# Antibody edits against a SnoaL-like domain

The target is a bacterial SnoaL-like domain-containing protein: MDGTHEGIVQAFRSRGFRPVYETSAITILTHPDHPGVEVRVGTVYVVIERDGREIYRIHHDRFDMAEALRRLGDPTTSPSSGTAESGEYT

The starting antibody Fv, numbered sequentially along each chain: VH: EVQLVESGGGLVQPGGSLRLSCAASGFSITDYNIHWVRQAPGKGLEWVASINAKSGSTYYADSVKGRFTISADTSKNTAYLQMNSLRAEDTAVYYCARLGFLGDIIIGFDYWGQGTLVTVSS VL: DIQMTQSPSSLSASVGDRVTITCRASQSVSNDLAWYQQKPGKAPKLLIYSASSLQSGVPSRFSGSRSGTDFTLTISSLQPEDFATYYCQQLSFLRSPQFTFGQGTKVEIK

Modelled complex:
């Protein structure tokens, strides 16, 4: 596993995310203050899901922790909306 | 050729112990998590335990926590399931399986062994 | 914990029939769902991953779909070799891995 994957995982851990499962290539993290959120750090992409819906997918090379945190706080990505639209990649 | 071979099953009395082995070939167990899945006679599949042999991280179903220990010996490319305090409800065929993945996708168990029977009976 | 409710428990069908099997998750599992086929005395065989992706070497008559927490395995034209038991499995993570299987669906000859 390269240092980019480990660096991204550490960025999430420093913000209180905890690993809940690991493979040789994938780390899955959750946070008690973000119920229903799963962060998946793969070999190429960081993927964030809320309540089983993808809300952020970014290549490791373009990953930005501030953007990830903003997406986690963005109410337009909330599943409580009557319109089921994702904000990923738009 | 990817292959997994279980061994170590047998007849044991309640409260007894057994150690199962899962010998892998065609891939390194440091590259793929190894799992144990069991199936009681005439029943469905039940996940038991998982190990990441590279990091040493282990994961257990609630039904076996504190009684079973999954481990790995990377020099032998082999995973183990130490089963202690065995009960009648632990009677099952025990399969080992590899967790497949593609990028950020966890595929599921793409290769399985043939299974080894554990019978817990007084 | 996530419960996987699989239905029906068994079904009888003829060669050539369209067969559907459903699996319902008690809460969202995203697309993290696999389908397996198991024949008597054999280990399970992976058919479908990510809810709808066909595993290599699996005939195209098998397909999977998702609608919310409802997942469906379809066999478009049942063949003699398809009489088996089928399991779904959720692969999502919340507080800890669960890797929960449905209870199985036995497909029998009519």
């Amino acid at each position: 596993m390269d240092g980019t994957h480990e660096g991204i995982v550490q960025a999430f851990r420093s913000r209180g995310f905890r690993p809940v499962y690991e493979t040789s290539a994938i780390t899955i993290l959750t946070h008690p203050d973000h119920p229903g959120v799963e962060v998946r750090v793969g070999t190429v992409y960081v993927v964030i899901e809320r309540d089983g819906r993808e809300i952020y997918r970014i290549h490791h090379d373009r990953f930005d922790m501030a953007e990830a945190l903003r997406r986690l706080g963005d109410p337009t990505t909330s599943p409580s909306s009557g319109t089921a639209e994702s904000g990923e990649y738009t | 050729e990817v292959q997994l071979v279980e061994s170590g099953g047998g007849l044991v009395q309640p409260g007894g112990s057994l150690r199962l082995s899962c010998a892998a070939s065609g891939f390194s167990i440091t590259d793929y998590n190894i799992h144990w899945v069991r199936q009681a006679p005439g029943k469905g599949l039940e996940w038991v335990a998982s190990i990441n042999a590279k990091s040493g991280s282990t994961y257990y179903a609630d039904s076996v926590k504190g009684r079973f220990t999954i481990s790995a010996d990377t020099s032998k490319n082999t995973a183990y399931l130490q089963m202690n305090s065995l009960r009648a409800e632990d009677t099952a065929v025990y399969y080992c399986a590899r967790l497949g993945f593609l990028g950020d996708i966890i595929i599921g168990f793409d290769y399985w062994g043939q299974g080894t029977l554990v019978t817990v009976s007084s | 914990d996530i419960q996987m409710t699989q239905s029906p428990s068994s079904l009888s069908a003829s060669v050539g029939d369209r067969v559907t099997i459903t699996c319902r998750a008690s809460q969202s599992v995203s697309n993290d769902l696999a389908w397996y086929q198991q024949k008597p005395g054999k280990a399970p065989k992976l058919l479908i991953y990510s809810a709808s992706s066909l595993q290599s070497g699996v005939p195209s008559r098998f397909s999977g779909s998702r609608s919310g927490t409802d997942f469906t395995l379809t066999i478009s034209s049942l063949q003699p070799e398809d009489f088996a038991t089928y399991y779904c499995q959720q692969l999502s993570f919340l507080r800890s891995p669960q890797f929960t299987f449905g209870q199985g669906t036995k497909v029998e000859i009519k």

All structures and outcomes here are computed predictions, not laboratory measurements.

## Design 1

Q: Heavy Asn52 in CDR-H2 hydrogen-bonds to the target's Thr23 backbone. Should I worry that p.Asn52Leu might wreck binding?

A: Yes, binding is predicted to worsen greatly, and no reliable pose emerges. Leucine's side chain cannot make that bond, which may matter in this setting. The starting antibody remains the working design.

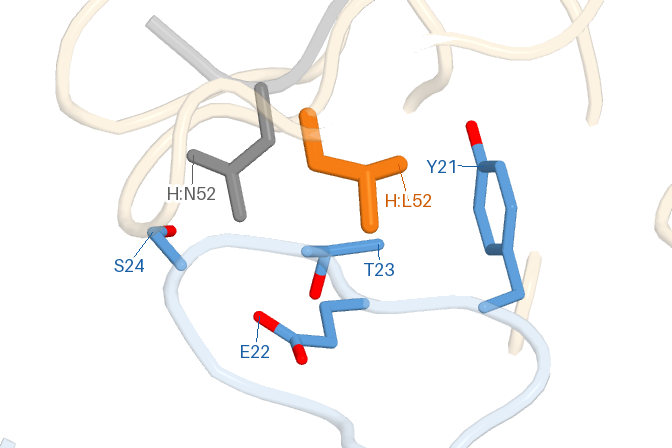
Heavy p.Asn52Leu laid onto the earlier pose near target Tyr21 to Ser24, with the old side chain gray, the new one orange and the target blue. Dashes in these pictures mark polar contacts in a single prediction; the text follows the consensus of the predictions, so the two can differ.

## Design 2

Q: Heavy Tyr32 (CDR-H1) grazes target Ser24. Light Phe93 (CDR-L3) rests against target Tyr21, Ile28 and Glu38. How does heavy p.Tyr32Asn/light p.Phe93Met look?

A: Poor; predicted binding deteriorates, and both edits are dropped. Asn32 makes no lasting contact, Met93 stops packing against Glu38, and heavy Asp104 loses its salt bridge to target Arg57. Either lost aromatic ring could be responsible.

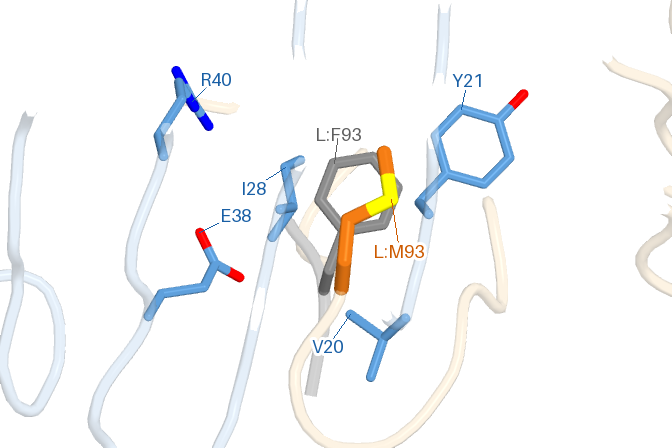
Light p.Phe93Met with target Tyr21, Ile28 and Glu38.

## Design 3

Q: Heavy Lys54 (CDR-H2) only brushes target Met1 and Ser24. Is p.Lys54Tyr affinity-enhancing, affinity-reducing or affinity-neutral?

A: Strongly affinity-reducing in the prediction, so it is discarded. The complex has no dependable pose. A bulky ring may fit badly here, though such faint original contacts explain little.

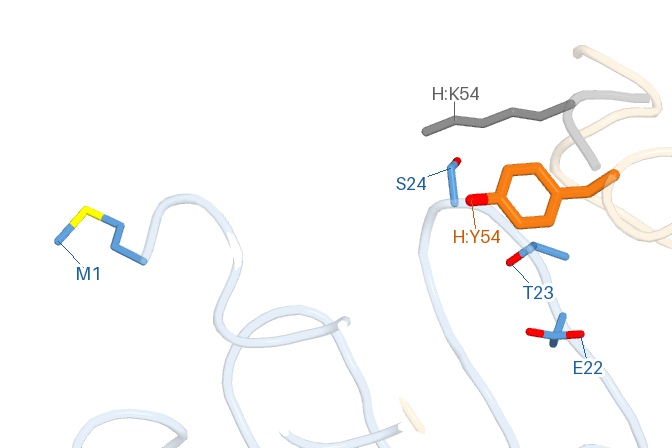
Heavy p.Lys54Tyr with target Met1, Glu22, Thr23 and Ser24.

## Design 4

Q: The backbone of heavy Asp31 (CDR-H1) hydrogen-bonds to target Ser24, while heavy Gly103 (CDR-H3) skims target Ile26, Gly42 and Thr43. Could p.Asp31Ser/p.Gly103Leu ruin binding?

A: No, the pair is predicted to enhance it, and both join the working design. Ser31 keeps the backbone bond, Leu103 packs against Val44, and heavy Ser57 settles against target Glu22. Added hydrophobic contact is a plausible reason, but neither edit is tested alone.

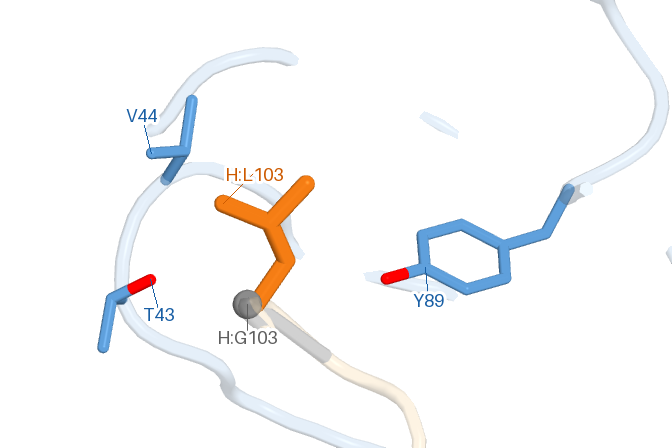
Heavy p.Gly103Leu with target Thr43 and Val44.

## Design 5

Q: Heavy Tyr59 (CDR-H2) lies against target Tyr21 and hydrogen-bonds to the Glu22 backbone. What is the outlook for p.Tyr59Phe?

A: Very poor; modelled binding falls sharply, and tyrosine stays. Phe59 touches Val20 and Tyr21 but lacks the hydroxyl for the bond. Heavy Ser50 and Asn52 also lose hydrogen bonds, suggesting that the hydroxyl helps position this loop.

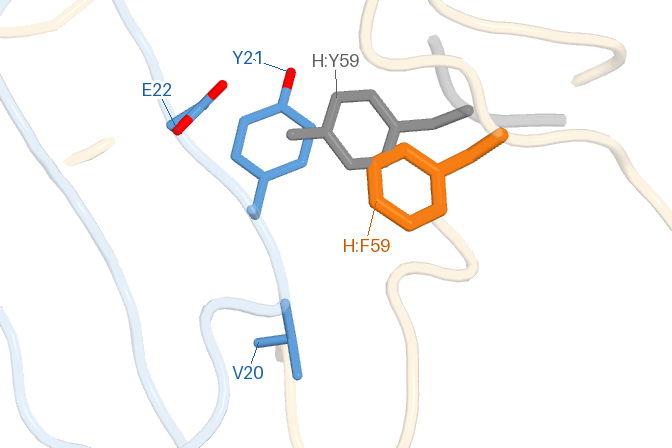
Heavy p.Tyr59Phe with target Val20, Tyr21 and Glu22.

## Design 6

Q: Heavy Leu99 (CDR-H3) packs against target Tyr21. How would you categorise the effect of p.Leu99Glu on affinity?

A: Predicted to be affinity-enhancing, and it is carried forward. Glu99 keeps the packing and adds a hydrogen bond to Tyr21, whose hydroxyl suits a carboxylate partner. Target Arg40 switches its salt bridge from light Asp32 to heavy Asp104. The gains apparently outweigh the hydrogen bonds lost by heavy Ser50 and light Phe93.

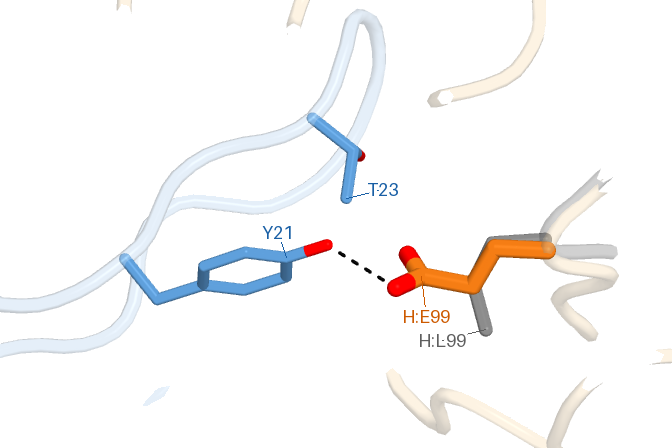
Heavy p.Leu99Glu with target Tyr21 and Thr23.

## Design 7

Q: Heavy Ser57 (CDR-H2) packs against target Glu22 and hydrogen-bonds to it. Is p.Ser57Thr cause for worry?

A: No, it seems to leave predicted binding alone. Threonine loses the packing but keeps the bond, probably because it also carries a hydroxyl. The working design retains serine.

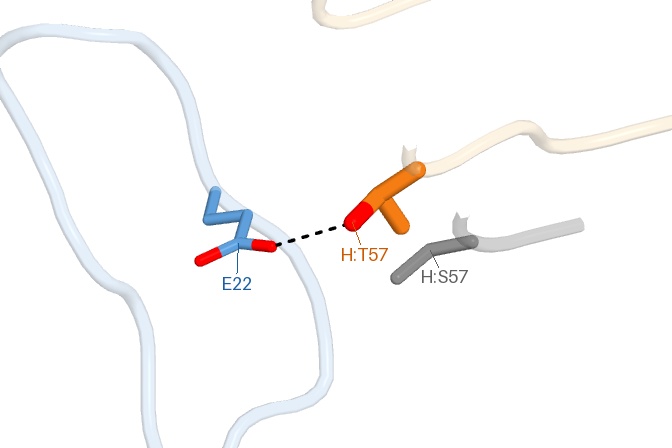
Heavy p.Ser57Thr with target Glu22.

## Design 8

Q: Heavy Asn52 now bonds to the backbone of target Glu22 and Thr23 and rests on Thr23. Nearby heavy Ser55 hydrogen-bonds to Glu22. How does p.Asn52Arg/p.Ser55Asn look?

A: Poor; computed binding declines, and neither edit is kept. Arg52 forms a salt bridge with Glu22 and still bonds to the Thr23 backbone, but Asn55 hardly reaches Glu22 and heavy Ser57 stops packing there. The new charge pair may not repay those losses.

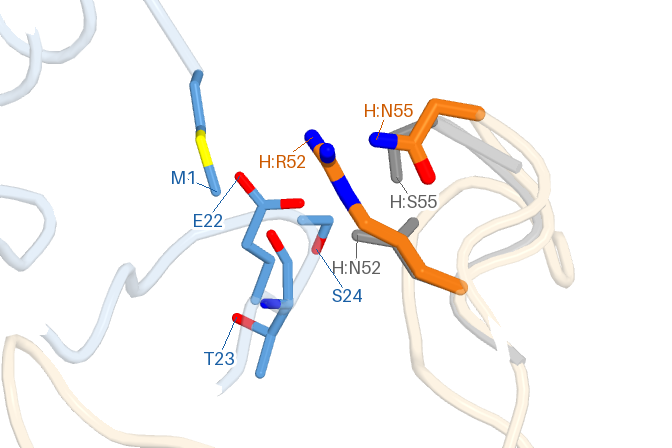
Heavy p.Asn52Arg/p.Ser55Asn with target Glu22, Thr23 and Ser24.

## Design 9

Q: Heavy Lys54 makes only glancing contact with target Ser24. Does p.Lys54Met enhance affinity, reduce it or neither?

A: It is predicted to be affinity-neutral, so lysine stays. Met54 packs against Ser24 without clear benefit. Being slender and flexible like lysine, it may fit where tyrosine does not.

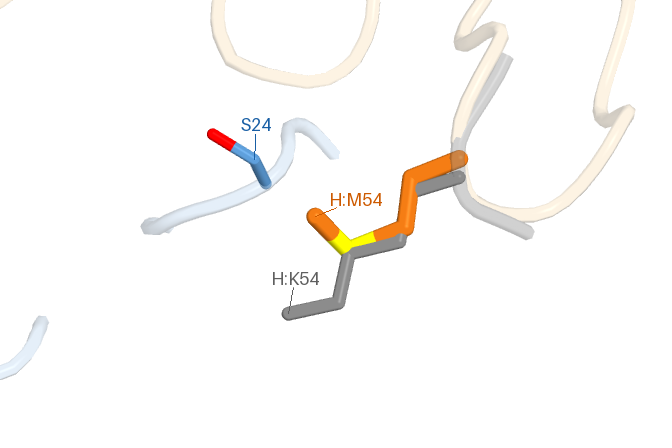
Heavy p.Lys54Met with target Ser24.

## Design 10

Q: Heavy Asn52 bonds to the target backbone at Glu22 and Thr23, and heavy Phe101 (CDR-H3) covers target Ala25 and Ile26. Might p.Asn52Pro/p.Phe101Arg wreck binding?

A: Yes, binding is predicted to become much worse, and the pair is dropped. Pro52 touches only Tyr21, Arg101 shifts to Ser24, and heavy Ser31 and Ser57 lose hydrogen bonds. Proline may distort its loop, or arginine may be ill suited to the nonpolar patch.

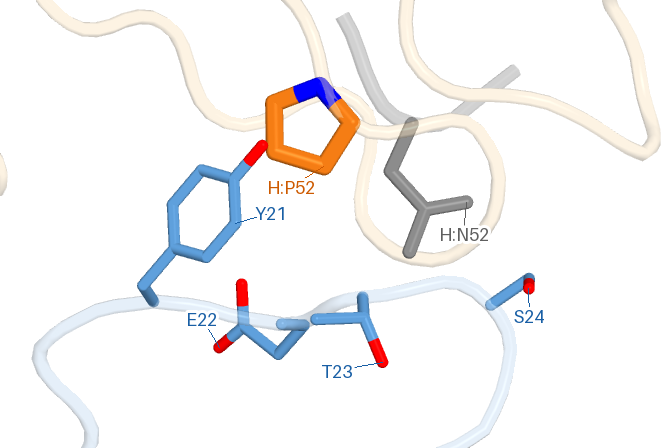
Heavy p.Asn52Pro with target Tyr21 to Ser24.

## Design 11

Q: Heavy His35 (CDR-H1) and Glu99 both hydrogen-bond to target Tyr21, which Glu99 also packs against. What are the prospects for p.His35Val/p.Glu99Trp?

A: Very poor; predicted binding drops steeply, with no trustworthy pose, and both edits are discarded. Replacing two polar partners, one with a large ring, probably spoils the pocket around Tyr21.

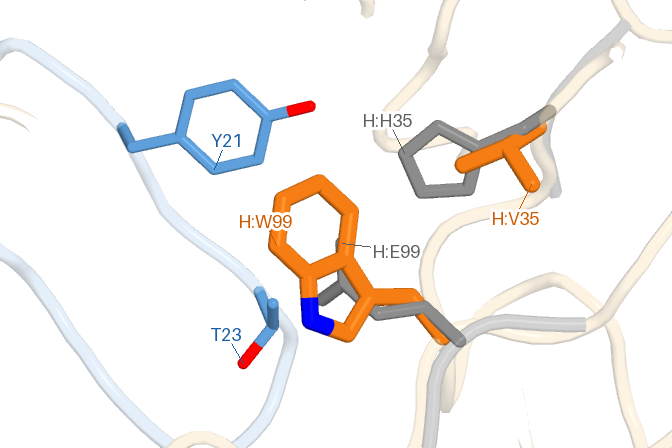
Heavy p.His35Val/p.Glu99Trp with target Tyr21 and Thr23.

## Design 12

Q: Light Ser28 (CDR-L1) just grazes target Asp51. Which affinity category fits p.Ser28Asp?

A: Affinity-neutral, as modelled, and serine remains. Asp28 gains a hydrogen bond to the Gly52 backbone, perhaps offset by placing a negative charge near Asp51.

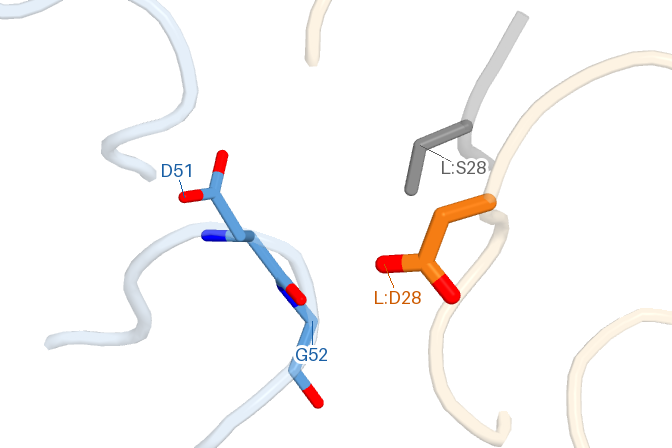
Light p.Ser28Asp with target Asp51 and Gly52.

## Design 13

Q: Heavy Thr30 (CDR-H1) brushes target Ser24, and heavy Glu99 packs against and bonds to target Tyr21. Should I be wary of p.Thr30Pro/p.Glu99Ser?

A: Yes, predicted binding is far weaker, and neither edit is kept. No convincing pose forms. Serine may be too short to reach Tyr21 as leucine and glutamate do, though proline could also disturb CDR-H1.

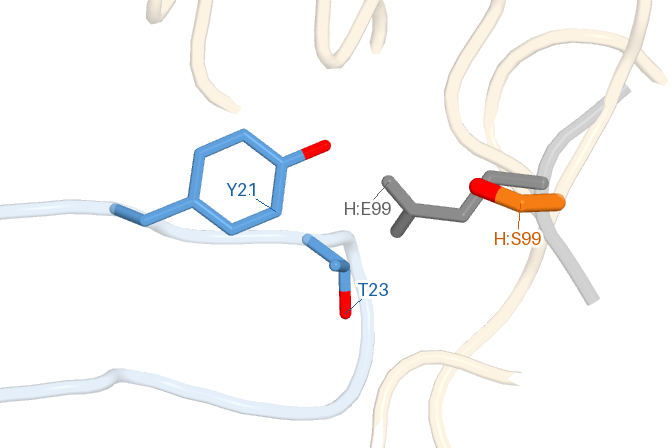
Heavy p.Glu99Ser laid onto the earlier pose near target Tyr21 and Thr23.

## Design 14

Q: Heavy Asn52 still bonds to the backbone of target Glu22 and Thr23, while light Val29 (CDR-L1) has no stable target contact. How does heavy p.Asn52Leu/light p.Val29Thr look?

A: Promising; predicted binding improves, and both edits enter the working design. Leu52 packs against Tyr21 and Glu22, and Thr29 brushes Asp51 and Gly52. Heavy Lys54 gains a salt bridge to target Glu6 and heavy Ser55 a backbone bond to Glu22, while heavy His35 and Ser57 lose hydrogen bonds.

The same leucine fares badly in design 1, so context appears decisive. The edits adopted since then, or Thr29, may permit this new arrangement.

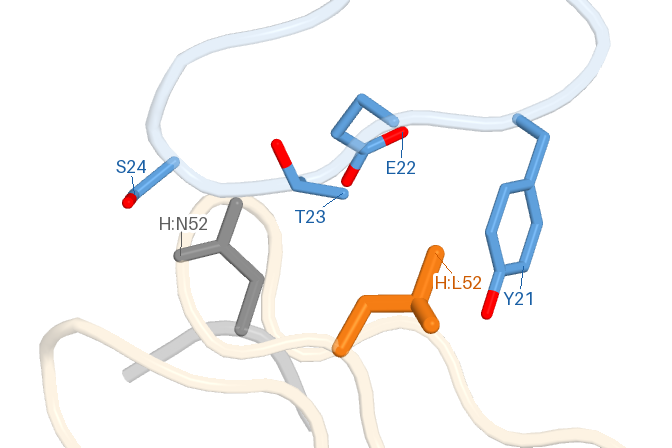
Heavy p.Asn52Leu with target Tyr21 to Ser24.

## Design 15

Q: Heavy Ile106 (CDR-H3) sits against target Tyr21 and Thr23. Is p.Ile106Tyr affinity-enhancing, affinity-reducing or affinity-neutral?

A: Predicted to be affinity-reducing, so isoleucine stays. Tyr106 keeps both contacts and also reaches Ile26, Ile28 and Arg40. The contacts do not explain the decline, though crowding is possible.

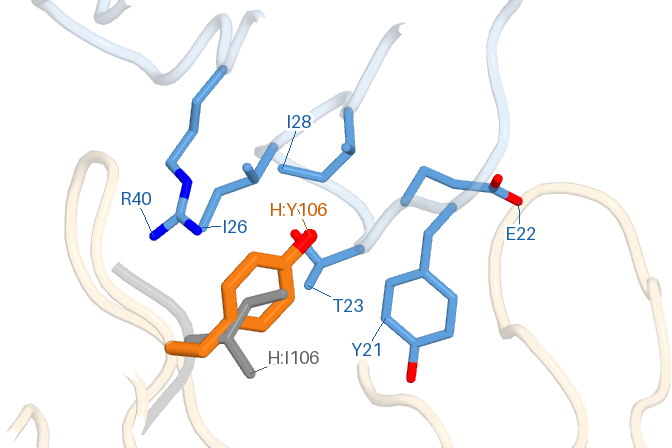
Heavy p.Ile106Tyr with target Tyr21, Thr23, Ile26, Ile28 and Arg40.

## The best design

Design 14 is the best overall, with a confidently modelled interface and far better predicted binding than the start. It carries heavy p.Asp31Ser/p.Asn52Leu/p.Leu99Glu/p.Gly103Leu and light p.Val29Thr.

Its sequence: VH: EVQLVESGGGLVQPGGSLRLSCAASGFSITSYNIHWVRQAPGKGLEWVASILAKSGSTYYADSVKGRFTISADTSKNTAYLQMNSLRAEDTAVYYCAREGFLLDIIIGFDYWGQGTLVTVSS VL: DIQMTQSPSSLSASVGDRVTITCRASQSTSNDLAWYQQKPGKAPKLLIYSASSLQSGVPSRFSGSRSGTDFTLTISSLQPEDFATYYCQQLSFLRSPQFTFGQGTKVEIK

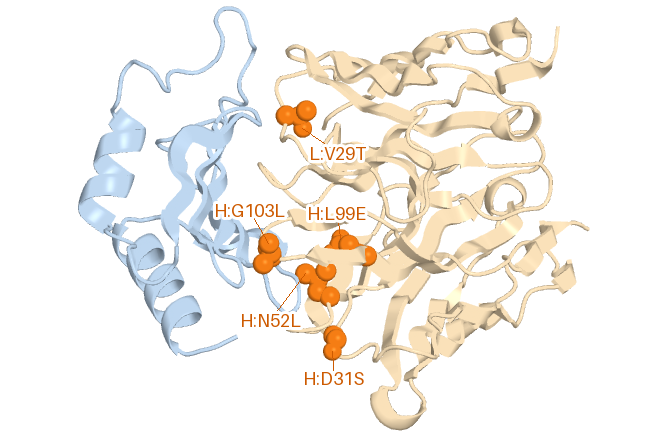
The whole final complex, with the target pale blue, the binder pale orange and side chains that differ from the start as orange spheres.

## What this target wants

The predictions favor enclosing target Tyr21 with both polar and nonpolar partners. Heavy Asn33 and Glu99 supply hydrogen bonds, while heavy Leu52 and Ile106 and light Phe93, Pro97 and Phe99 supply packing. Target Glu22 suits small hydroxyl side chains such as heavy Ser55.

Farther out, the favored design places hydrophobic heavy Phe101 on target Thr23 and Ala25, and heavy Leu103 on target Val44. Opposite charges pair heavy Lys54 with target Glu6, heavy Asp104 with target Arg57, and light Asp32 with target Arg40.

The predictions disfavor removing the hydroxyl of heavy Tyr59 or putting tyrosine at heavy 54 or 106. Tryptophan or serine at heavy 99, and proline at heavy 30 or 52, also look risky, though each is seen only alongside another edit. Extra contacts alone do not ensure better predicted binding, and the best side chain at heavy 52 depends on the rest of the antibody.